The target is a DUF3127 domain-containing protein from Prevotellaceae.

Target sequence: MKITGTIKKVLPVRTGTSKKGSTWAAQQFVLKTDDGDILLEVFGQKEIDEYAVTEGEQLTVSYVPKVQEVGDKVFGKNSVTGIERDESQPFAE

Starting minibinder: QNSRYTNFQFAMMIGEYLKEQKNLTKKDKDFVKKFLKMADDGDVDEKKAKVILKELKKIVLKQ

Backbone model:
Amino acid sequence: MKITGTIKKVLPVRTGTSKKGSTWAAQQFVLKTDDGDILLEVFGQKEIDEYAVTEGEQLTVSYVPKVQEVGDKVFGKNSVTGIERDESQPFAE
Amino acid sequence: QNSRYTNFQFAMMIGEYLKEQKNLTKKDKDFVKKFLKMADDGDVDEKKAKVILKELKKIVLKQ
Repeated sequence: MKITGTIKKVLPVRTGTSKKGSTWAAQQFVLKTDDGDILLEVFGQKEIDEYAVTEGEQLTVSYVPKVQEVGDKVFGKNSVTGIERDESQPFAE
Repeated sequence: QNSRYTNFQFAMMIGEYLKEQKNLTKKDKDFVKKFLKMADDGDVDEKKAKVILKELKKIVLKQ
């Protein structure tokens, strides 16, 4: 799925680092759209650094909605798979 | 590739949800706390996360 909007809020990167050197990283952000706000998540330090989301940016986010139901409780997230910046900067990033 | 961490991501989400629940047994509360500590220490790969997620779901079903 794709959605276009303006980044309203970028949450801090969350990480875990083992004594064996294994790491994970995740970063959430809120995208403001004409249809409402959507919470999106980037998983992986490489992806976080590549996408480099910044408050106030207008961009198009590709994402996969994921849901797991457990009894009467529902857990969901929107996992980012790509970012597009349709307005060219003079020097493309 | 982006789905490779799905078990861990849901285990974290459910674990954080359960941490805030008031009606856990001490055993279940201690399990959730141990998992969240292991996650912060980076000690949870996807194979462990799959097993942990299954156990966390069992705790949710008791609610």

All structures and substitution effects here are computational predictions, not measurements.

## Mutant 1: Q9E

Q9, in the binder's first helix, rests against target F43 and K77. In complex with the target, Q9E is predicted to be affinity-neutral, so the starting design remains the current lead. E9 forms a salt bridge with K77 but sits near the target's acidic E41, and the two effects may cancel.

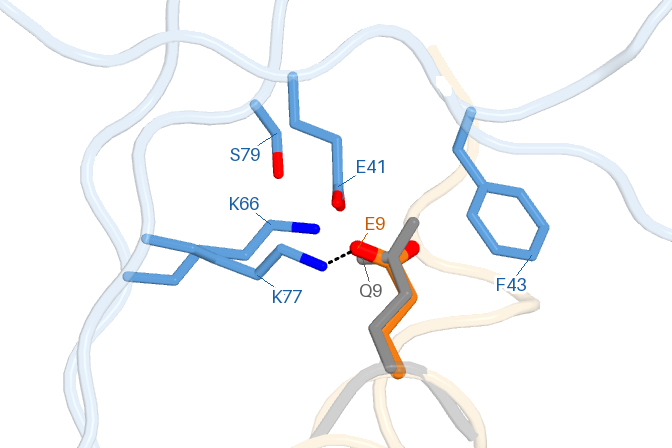
Q9E beside target E41, F43, K66, K77 and S79, with the old side chain gray, the new one orange and target residues blue. Only one of the repeated predictions is pictured each time, with dashes for its possible hydrogen bonds; the discussion ignores those that don't recur across predictions.

## Mutant 2: F8V and D41T

Binder F8 lies against target W24 and F43, while D41, in helix 2, shares a backbone hydrogen bond with target S18. Predicted binding goes down sharply. V8 makes no steady contact, T41 only grazes target T17, and binder D40 loses its backbone bond to T17. Valine is probably too short to reach the aromatic pair, though either substitution could be responsible.

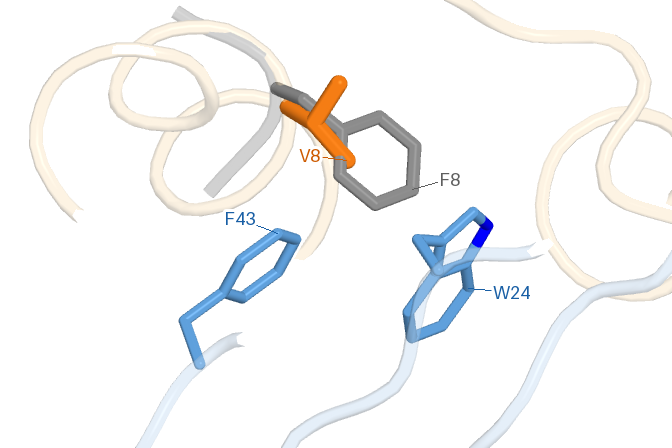
F8V with target W24 and F43.

## Mutant 3: N2G and Q9R

Binder N2, in the opening loop, touches target T81, and Q9 touches target F43 and K77. This pair is modelled as tighter and becomes the current lead. G2 has no steady partner, whereas R9 keeps glutamine's contacts and adds a salt bridge to target E41 and a hydrogen bond to S79. These plausibly outweigh repulsion from target K66 and K77, although arginine is not tested alone here.

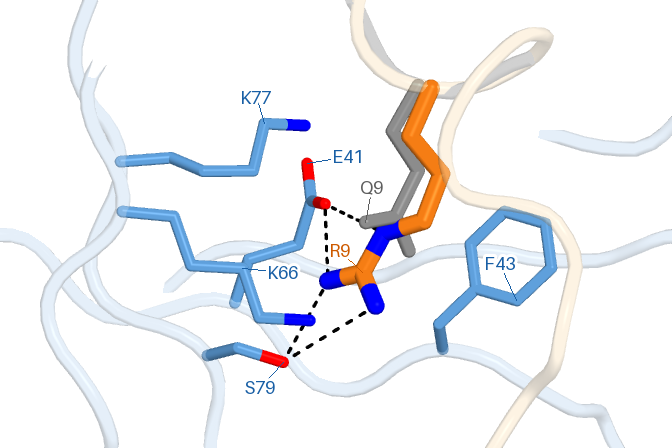
Q9R with target E41, F43, K66, K77 and S79.

## Mutant 4: R9E and K57T

Binder R9 bonds to target E41 and S79; K57, in helix 3, hydrogen-bonds to target Q68 and touches V70. The variant is predicted to reduce affinity greatly. E9 pairs with target K77 but faces E41 with a like charge, and T57 keeps only V70. Lost polar bonds at both sites may contribute.

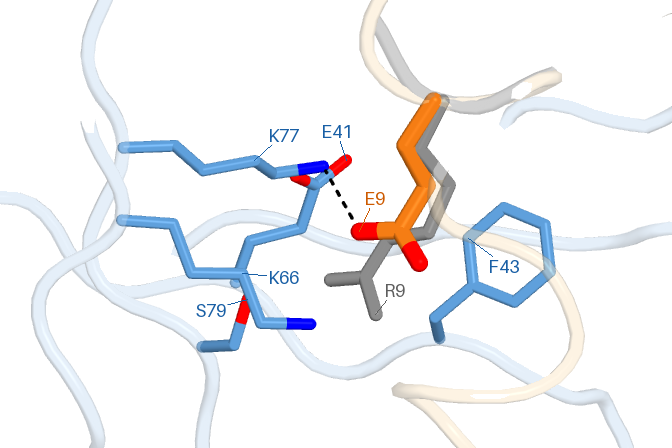
R9E with target E41, F43, K77 and S79.

## Mutant 5: D41Y

In the current lead, binder D41 only brushes target T17 and S18. Computed binding goes down. Y41 remains peripheral, and small shifts elsewhere, including binder V60 leaving target F75, offer no clear explanation.

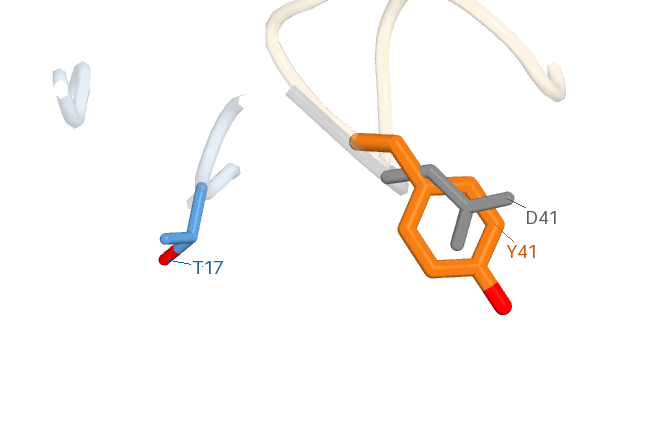
D41Y with target T17.

## Mutant 6: I14V and L61A

Binder I14 (helix 1) meets target F75, and L61 (helix 3) meets target V70. The pair is expected to bind far more loosely than the current lead. V14 still reaches F75, but A61 hardly reaches V70. Trimming both side chains probably weakens the hydrophobic packing.

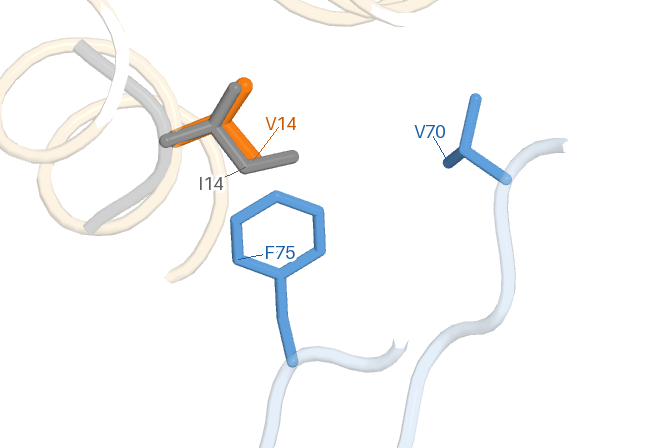
I14V with target V70 and F75.

## Mutant 7: Y17E and D41N

Binder Y17, in helix 1, lies against target K73 and F75, while D41 skims target T17 and S18. The prediction for this variant is reduced affinity. E17 keeps F75 but loses K73, binder F10 also leaves F75, and N41 stays marginal. Losing the ring may loosen this patch, though the substitutions cannot be separated.

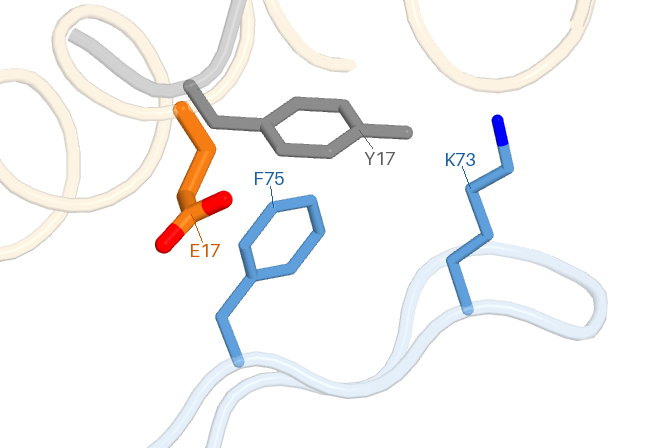
Y17E with target K73 and F75.

## Mutant 8: M13E and E16R

On binder helix 1, M13 covers target F75, G76 and K77, and E16 pairs with target R14. Modelled binding falls steeply. E13 gains a salt bridge to K77 but gives up F75 and G76, while R16 puts positive charge beside R14. Lost packing and repulsion are both likely costs.

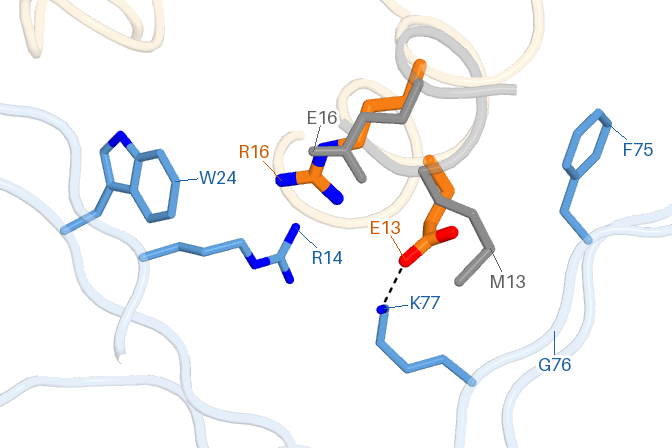
M13E and E16R with target R14, W24, F75, G76 and K77.

## Mutant 9: F8M and A39Y

Binder F8 contacts target W24 and F43, and the backbone of A39, in helix 2, hydrogen-bonds to W24. This mutant is predicted to be much looser than the current lead. The binder cannot be placed reliably, so there are no new contacts to interpret. Disturbing two partners of W24 is one possible cause.

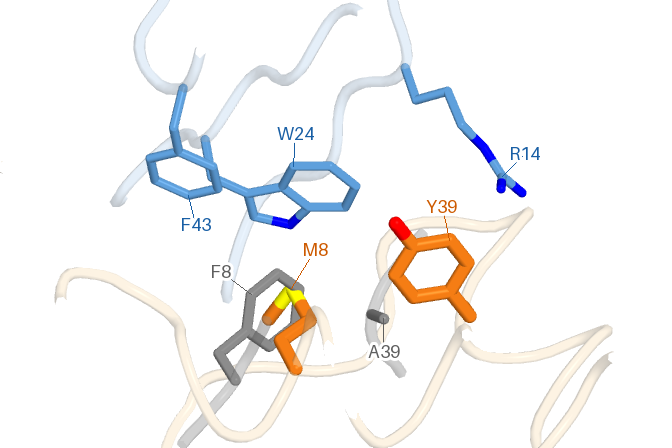
F8M and A39Y with target R14, W24 and F43.

## Mutant 10: T6E and E16D

Binder T6, early in helix 1, grazes target K66, and E16 pairs with target R14. The variant is predicted to enhance affinity and becomes the current lead. E6 forms salt bridges with target K66 and K77, while the shorter D16 retains R14. Matching those lysines is the likelier source of the gain, but neither substitution is isolated.

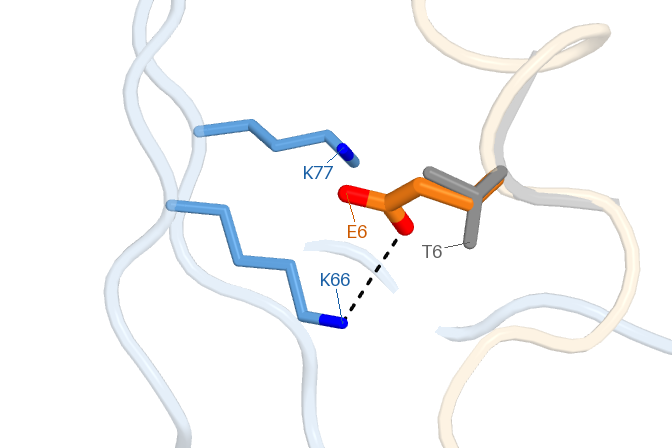
T6E with target K66 and K77.

## Mutant 11: I14A and D41L

Binder I14 leans on target F75, and D41 brushes target T17 and S18. Predicted binding drops sharply. A14 almost loses F75, while L41 remains at the margin. As in mutant 6, reduced hydrophobic bulk may be the problem, although replacing D41 could also matter.

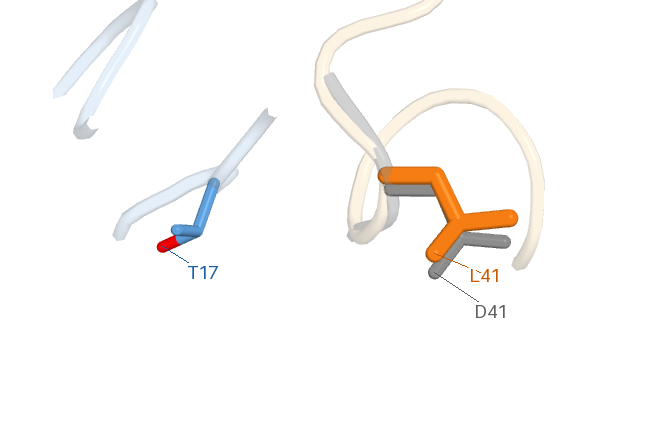
D41L with target T17.

## Mutant 12: F8M and L61F

Binder F8 sits against target W24 and F43, and L61 against target V70. The modelled complex is far looser than that of the current lead. Both replacements keep those partners, and F61 adds target G71. However, salt bridges from binder E6 to target K77 and from binder R9 to target E41 disappear, suggesting that the new shapes shift how helix 1 sits.

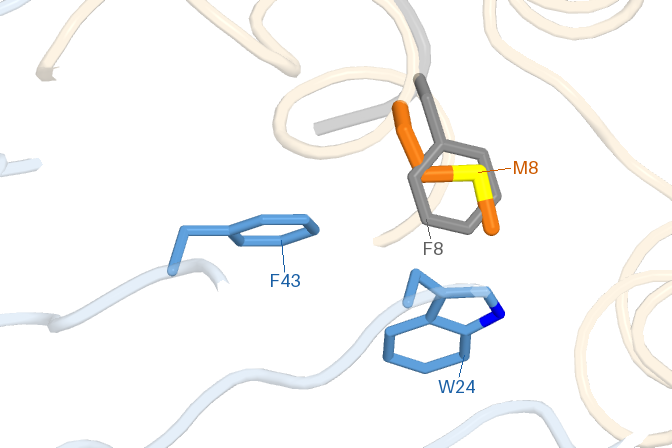
F8M with target W24 and F43.

## Mutant 13: D40G

Binder D40, in helix 2, bonds backbone to backbone with target T17. D40G is computed to be affinity-neutral and is not kept. Glycine makes the same bond, which likely explains why the side chain is dispensable.

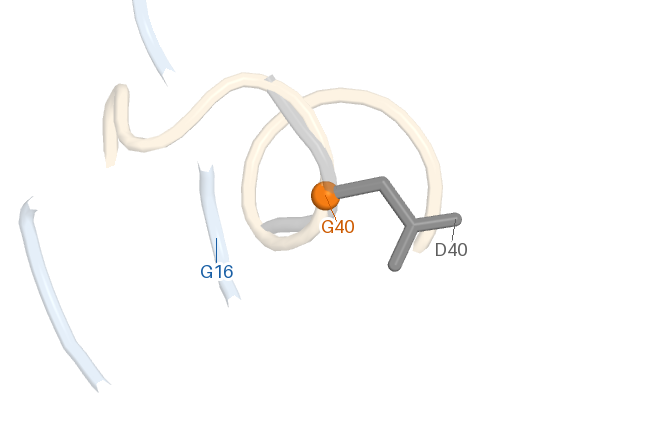
D40G with target G16.

## Mutant 14: G2N

Binder G2 only skims target K66, and this substitution restores the original asparagine. Predicted binding stays put, so the current lead keeps glycine. N2 finds no steady partner, suggesting that Q9R drives the gain in mutant 3.

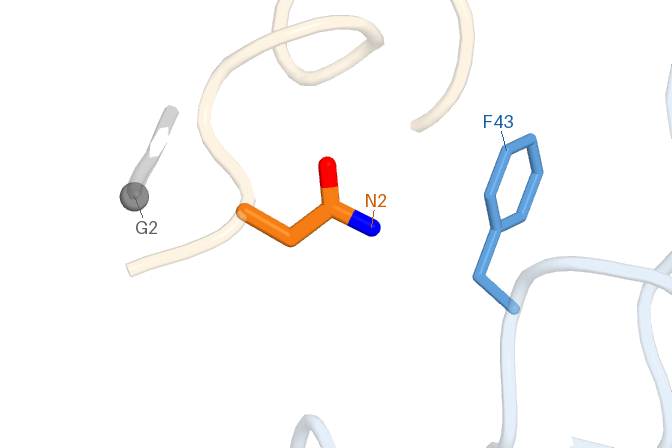
G2N with target F43.

## Mutant 15: M13Y

Binder M13 lies across target F75, G76 and K77. M13Y is expected to be much looser than the current lead. Tyrosine keeps G76 and K77 and hydrogen-bonds to target E41, but leaves F75. The new bond apparently cannot replace that nonpolar contact.

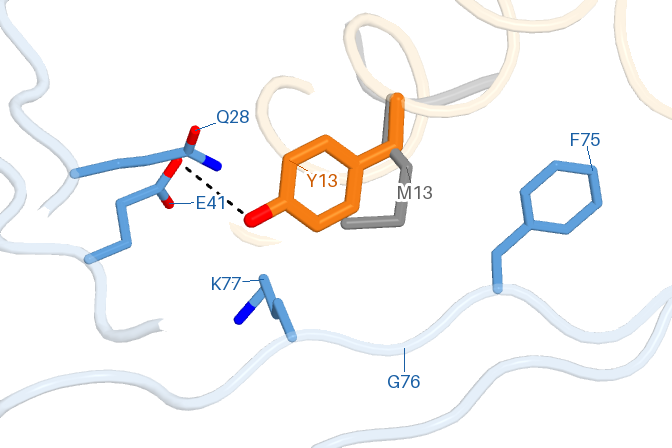
M13Y with target Q28, E41, F75, G76 and K77.

## Mutant 16: M13I

The same binder methionine, against target F75, G76 and K77, now becomes isoleucine. The variant is predicted to enhance affinity and becomes the current lead. I13 gives up G76 but holds K77 and, unlike glutamate or tyrosine, F75. A compact, less flexible hydrophobic side chain may fit better here.

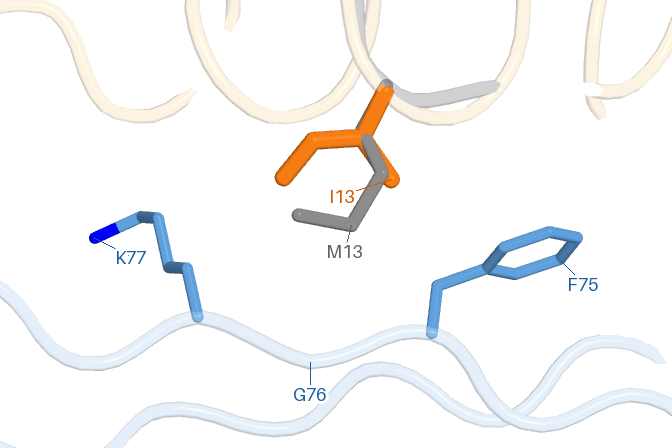
M13I with target F75, G76 and K77.

## Mutant 17: R9L and L36P

Binder R9 bonds to target E41 and S79, while L36, in helix 2, grazes target R14. Computed binding goes down steeply. L9 loses both polar bonds. P36 contacts target W24, but binder A39 and D40 lose their backbone bonds to the target. Proline may distort helix 2, adding to the likely cost of removing arginine.

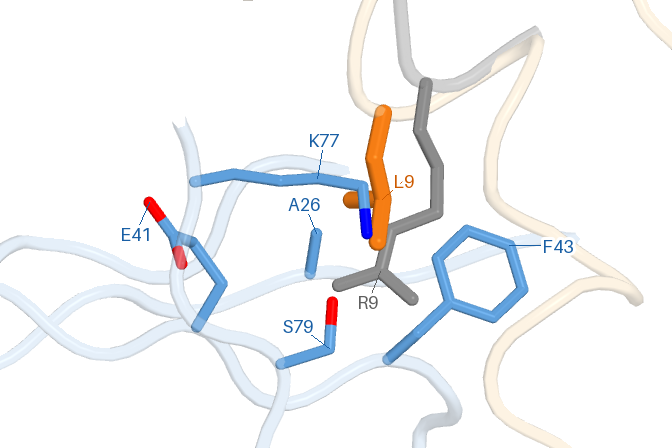
R9L with target E41, F43, K77 and S79.

## Mutant 18: R9Y

Here binder R9, which engages target E41, F43, K77 and S79, changes alone. R9Y is predicted to be far looser than the current lead. Tyrosine rests against E41, F43 and K77 but lacks the salt bridge and the S79 hydrogen bond, so packing alone appears insufficient.

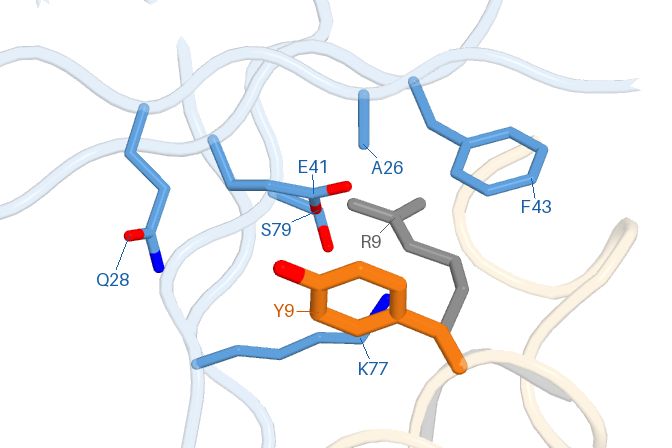
R9Y with target E41, F43, K77 and S79.

## The final design

The best design is mutant 16, which carries N2G, T6E, Q9R, M13I and E16D. Its interface is modelled with confidence, and its predicted binding is far better than that of the start.

Final sequence: QGSRYENFRFAMIIGDYLKEQKNLTKKDKDFVKKFLKMADDGDVDEKKAKVILKELKKIVLKQ

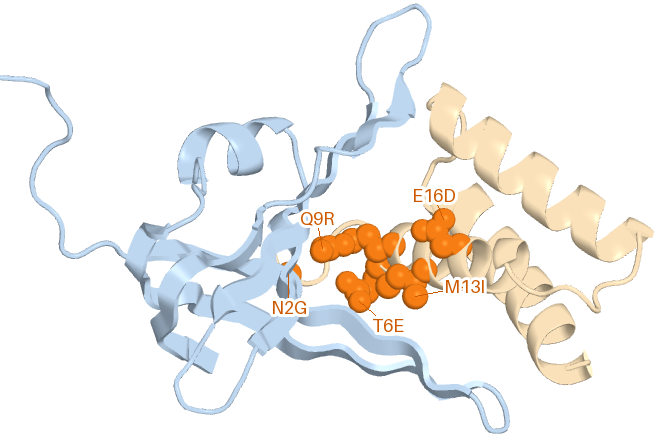
The final complex, with the target pale blue, the binder pale orange and side chains that differ from the start as orange spheres.

The predictions favor a binder whose first helix lays nonpolar side chains across the target's strands. F8 covers target W24 and F43, while F10, I13, I14 and Y17 gather around target F75, with isoleucine the best residue tried at position 13. From helix 3, K57, V60 and L61 cover target V70.

Around this core, they favor matched charges: arginine at binder position 9 for target E41 and S79, and acids at positions 6 and 16 for target K77 and R14. Helix 2 binds mainly through its backbone, and positions 2 and 40 tolerate the substitutions tried.

They disfavor tyrosine at binder positions 9, 13 and 41. With less certainty, because these substitutions come in pairs, they also argue against replacing F8 or Y17, shrinking I14 or L61, facing target R14 with a positive charge, and putting proline in helix 2.